Q: The target is a molybdenum ABC transporter ATP-binding protein from Hyphomicrobiales.

Target sequence: MAIDIPVLAAIRAAGKTPVDATLAEAAAVLRSWGVNVRGIVQEEVDGVDGAKPTTQLRDVSDGSLMQISQDLGPNARGCRLDPGALAEATRRLETIVEGGADLLILNRFGRSESEGTGLRPIIENAILSGIPVLIAVRDEYIPAWDMFHEGMATWLPAETNAVLDWYRTTVAKPYTEAPAA

Starting binder: SNKNTLQYKILLKIKKFYEENKDKDEVIEELGKGVGMTKKQKEKLAKKLKKEPEELGKDEEFREFIKAIVKSIN

A: All structures and binding effects here are computed predictions, not experimental observations.

Q: The binder's K9 forms a salt bridge with target E124 and touches L128, while its V70 rests on target P6 and M152. Does K9R+V70I make a better or a worse binder?

A: A far worse one, by prediction. R9 keeps the salt bridge, but I70 trades target P6 for I5, and binder N4, T5 and L6 lose hydrogen bonds. The larger side chains may shift the first helix, though neither substitution can be blamed alone.

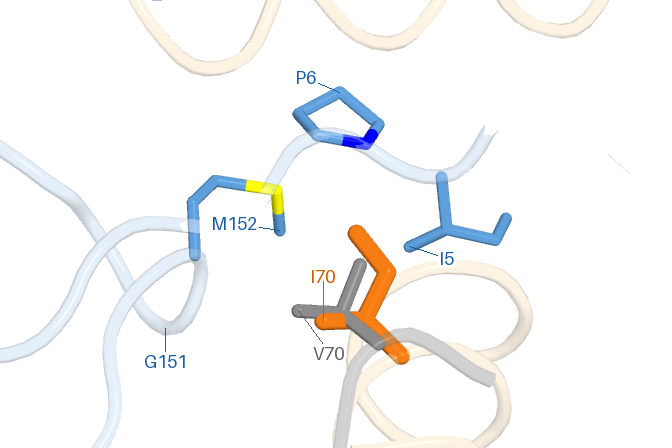
V70I beside target I5, P6 and M152, with the old side chain gray, the new one orange and target residues blue. The close-ups each come from a single predicted structure, whose polar contacts are dashed; the discussion ignores those that don't recur across predictions.

Q: In the binder, L6 nestles among target E124, I127, F148 and H149, and both F17 and V27 touch target M1. What happens to binding with L6F+F17H+V27T?

A: Predicted binding decreases sharply. F6 reaches target L8 but loses the backbone hydrogen bond to F148, H17 holds only target I3, and T27 has no stable contact. The ring at position 6 may be too bulky, although the lost packing elsewhere could also matter.

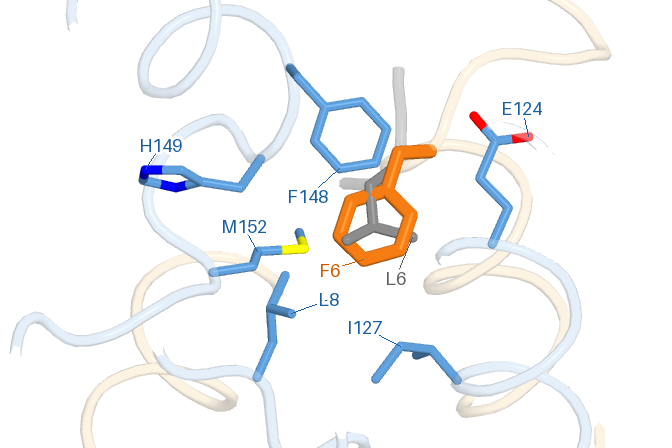
L6F among target L8, I127, F148 and H149.

Q: Binder K9 pairs with target E124, E26 touches target M1, and K67 lies against target G151 and M152. What does K9N+E26Y+K67Y do to affinity?

A: It greatly lowers predicted affinity. No reliable binding arrangement emerges, so the new contacts are unknown. Asparagine cannot form the salt bridge, which is one plausible cause.

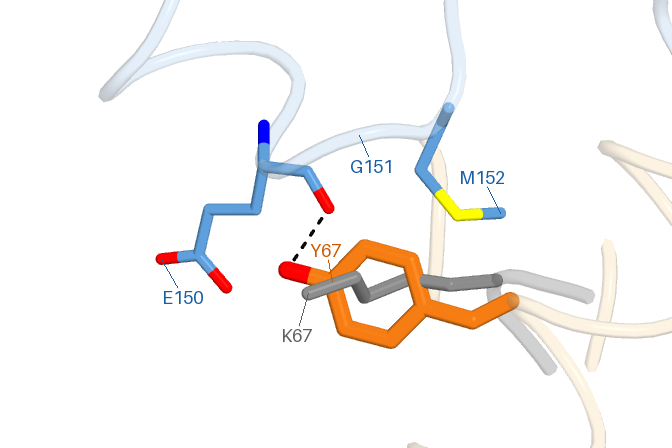
K67Y near target E150, G151 and M152.

Q: Binder Q7 hydrogen-bonds to the backbone of target E150, R63 forms a salt bridge with E150, and E30 only grazes target I3 and T176. How does Q7F+E30R+R63Y affect complex formation?

A: It is predicted to be strongly disfavoured, and the binder's placement becomes uncertain. Phenylalanine cannot donate that hydrogen bond and tyrosine has no positive charge, so leaving E150 without these partners may be responsible.

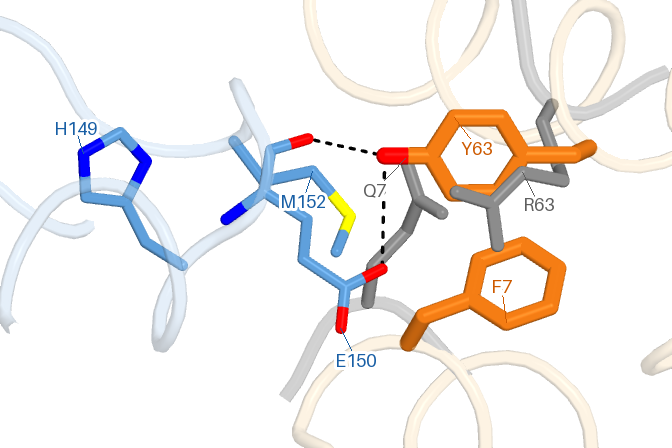
Q7F+R63Y around target H149, E150 and M152.

Q: F17, in the binder's first helix, lies on target M1, A2 and I3. Is the binder better or worse with F17Q?

A: Better, according to the prediction. Q17 still touches I3 and adds hydrogen bonds to the backbone and side chain of target D4, while binder V27 moves from M1 to I3. An amide probably suits the exposed polar groups of this loop better than a ring does. This design becomes the parent sequence.

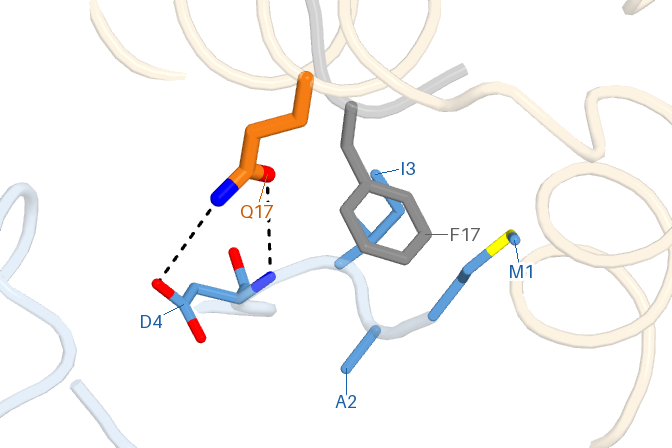
F17Q beside target M1, A2, I3 and D4.

Q: Binder Q7 and Q17 hydrogen-bond to target E150 and D4 respectively, and I66, in the last helix, touches target M152. What happens to binding with Q7E+Q17L+I66T?

A: It is expected to fall steeply, and the complex cannot be modelled with confidence. Glutamate would bring a negative charge close to E150, leucine cannot hydrogen-bond through its side chain, and threonine offers M152 less nonpolar surface. Any of these could contribute.

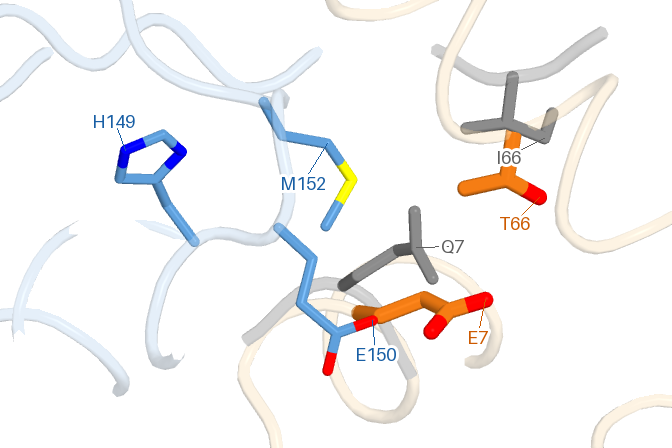
Q7E+I66T near target H149, E150 and M152.

Q: Binder V35 has no stable target contact, I66 touches target M152, and I73 touches target I5 and Y175. Tell me what V35A+I66L+I73R does to affinity.

A: It raises predicted affinity. A35 stays off the target and L66 keeps M152. R73 lies along target I5 and V7 and hydrogen-bonds to the backbone of T170. Binder L31 also gains target I5, while Q17 keeps only its bond to the D4 backbone. Arginine's long stem and polar tip plausibly help, but its share is not isolated. All three substitutions enter the parent sequence.

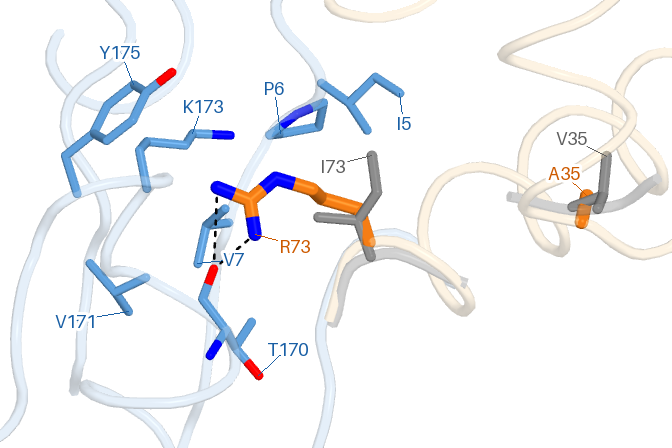
I73R+V35A, with target I5, V7, T170 and Y175.

Q: K22 sits in a binder loop, with no lasting target contact. What is the outcome of K22P for complex formation?

A: It is predicted to be essentially unaffected. The proline makes no steady contact either, and the loop seems to tolerate its rigidity. The parent sequence keeps K22.

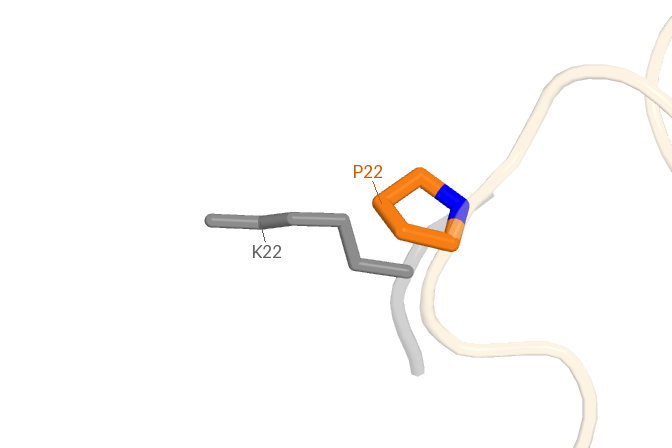
K22P, with no target residue close enough to show.

Q: Binder L6 sits against target E124, I127, F148 and H149, and Q7 against target E150 and M152. Does L6E+Q7Y give a better or a worse binder?

A: The prediction is a much worse binder, with no dependable placement on the target. Glutamate would put a charge against nonpolar side chains and near acidic E124, while tyrosine removes the amide that bonds to E150. Both could be costly.

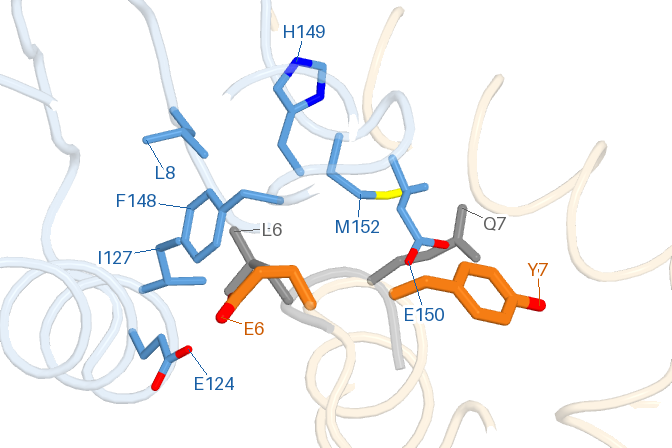
L6E+Q7Y among target E124, I127, F148 and E150.

Q: Binder L6 has a backbone hydrogen bond with target F148, L66 touches target M152, and N74 hydrogen-bonds to the backbone of target P6 and L8. What happens to binding with L6Y+L66M+N74S?

A: Modelled binding drops sharply. Y6 reaches target L8 and M152 but loses the F148 bond, as phenylalanine did, and binder I10 leaves target I127. M66 keeps M152, whereas S74 only touches target T154. Crowding by the ring and the shorter reach of serine are both plausible causes.

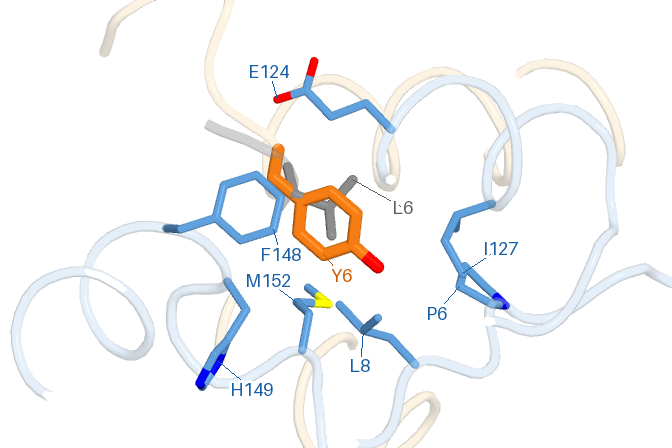
L6Y among target L8, I127, F148 and M152.

Q: I69, in the binder's last helix, rests on target I5. What does I69L do to affinity?

A: It leaves predicted affinity about the same. L69 also rests on I5, so a similar nonpolar side chain seems to serve, even though binder L31 and L66 lose their contacts with target I5 and M152 respectively. The parent sequence keeps I69.

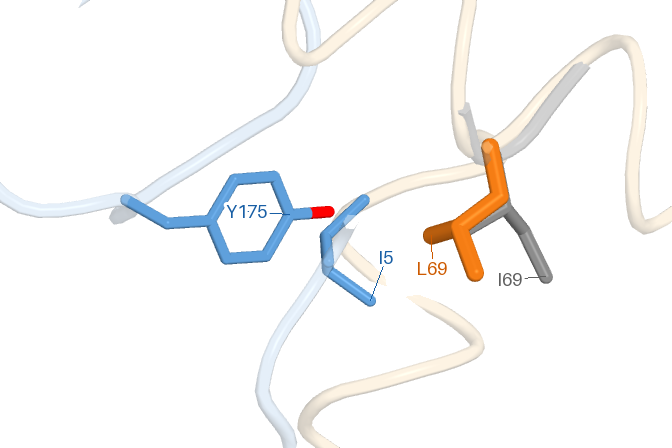
I69L beside target I5 and Y175.

Q: Binder N2 has no stable contact, and E30, in the second helix, now touches target M1. How does N2Y+E30T affect complex formation?

A: It is predicted to be favoured. Y2 stays off the target, and T30 settles against target Y175. Binder N21 gains target M1, and R73 adds a hydrogen bond to the backbone of target K173. A small neutral residue may let the target's C-terminal loop approach, although Y2 could contribute indirectly. Both substitutions join the parent sequence.

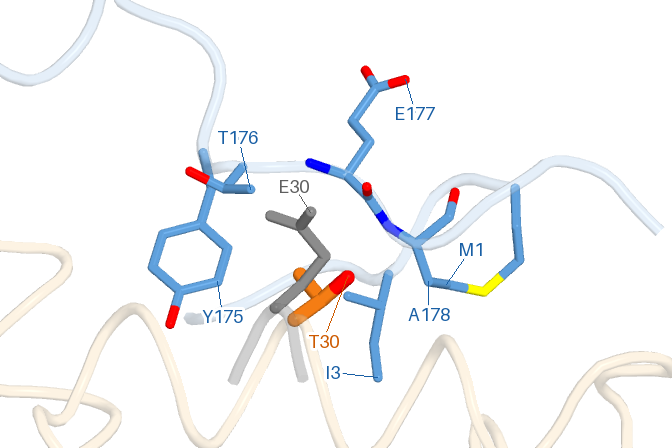
E30T near target M1, I3, Y175 and T176.

Q: The binder's D23 has no lasting contact, while its R63 forms the salt bridge with target E150. Is D23V+R63F a better or a worse binder?

A: A worse one, as modelled. Neither new residue holds on to the target. Binder L31 gains a backbone hydrogen bond to target Y175, but N4 and L6 lose theirs to target R120 and F148. Removing the salt bridge probably loosens this side of the interface, though an effect of D23V cannot be excluded.

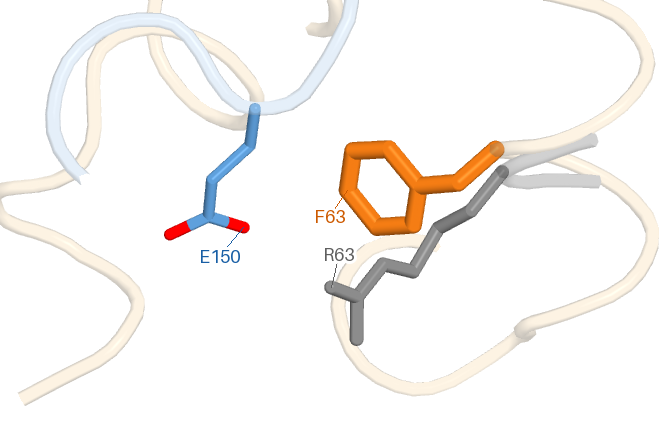
R63F beside target E150.

Q: Binder E26 makes no steady target contact in the current parent sequence. What happens to binding with E26W?

A: Predicted binding stays put. W26 spreads over target I3 and the stretch from T176 to P179, while binder V27 and V70 lose target M1 and P6 respectively. These losses may offset the gain, or the target's chain ends may be too mobile to reward extra packing. The substitution is not kept.

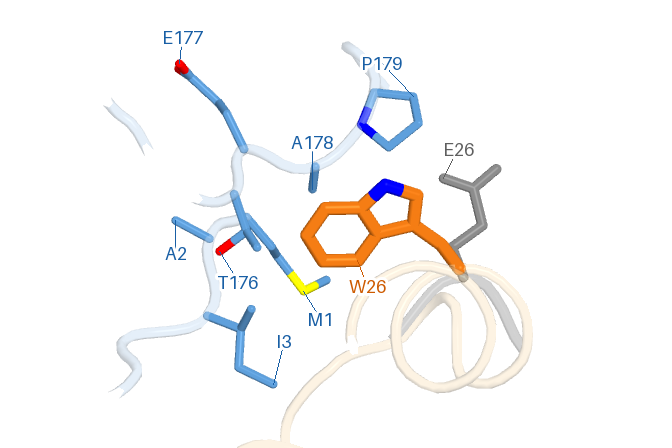
E26W against target I3, T176, E177, A178 and P179.

Q: Binder K22 still has no stable partner on the target. Tell me what K22M does to affinity.

A: It leaves expected affinity about unchanged. M22 finds no partner either, and the bond from binder R73 to target K173 disappears at no evident cost. As with proline, this loop position seems to matter little, and K22 stays.

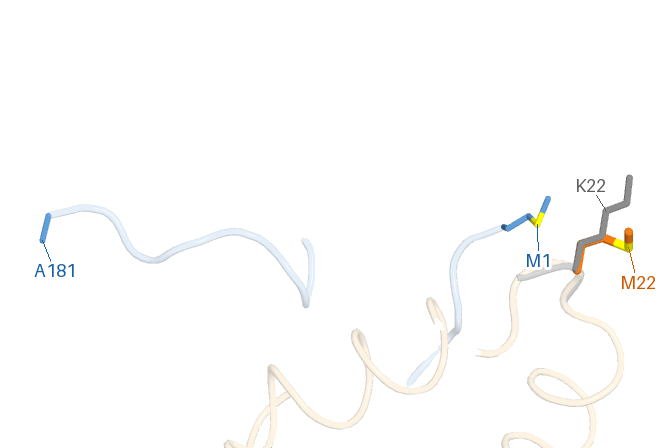
K22M near target M1 and A181.

Q: Which design is best overall?

A: The one carrying N2Y+F17Q+E30T+V35A+I66L+I73R. It is predicted to bind far better than the starting binder, with a confidently modelled interface.

Final sequence: SYKNTLQYKILLKIKKQYEENKDKDEVIETLGKGAGMTKKQKEKLAKKLKKEPEELGKDEEFREFLKAIVKSRN

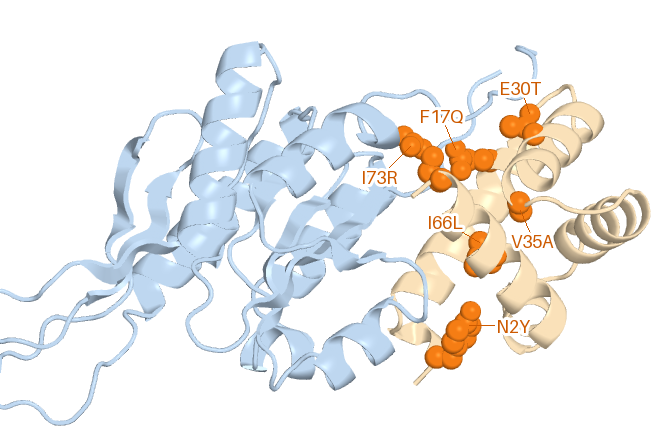
The final complex, with the target pale blue, the binder pale orange and side chains that differ from the start as orange spheres.

Q: What does this target want from a binder?

A: The predictions favour a nonpolar centre bordered by polar partners. Binder L6 and I10 cover target I127, L66 and V70 cover target M152, and L31 and I69 meet target I5. Aliphatic side chains suit these positions, with leucine also tolerated at 69.

Around them, the predictions favour positive charges at binder K9, K13 and R63, facing target E124, D4 and E150 respectively. Amides at binder Q7, Q17 and N74 bond to the target's backbone, and Q17 is the only gain traced to a single substitution. R73 and a small neutral T30 appear to suit the target's C-terminal stretch, although both arrive with other changes.

The predictions argue against rings or a negative charge at binder position 6, and against removing the partners of target E150 at positions 7 and 63, though that evidence comes from combined substitutions. Changing position 22 or adding bulk at 26 brings no predicted benefit.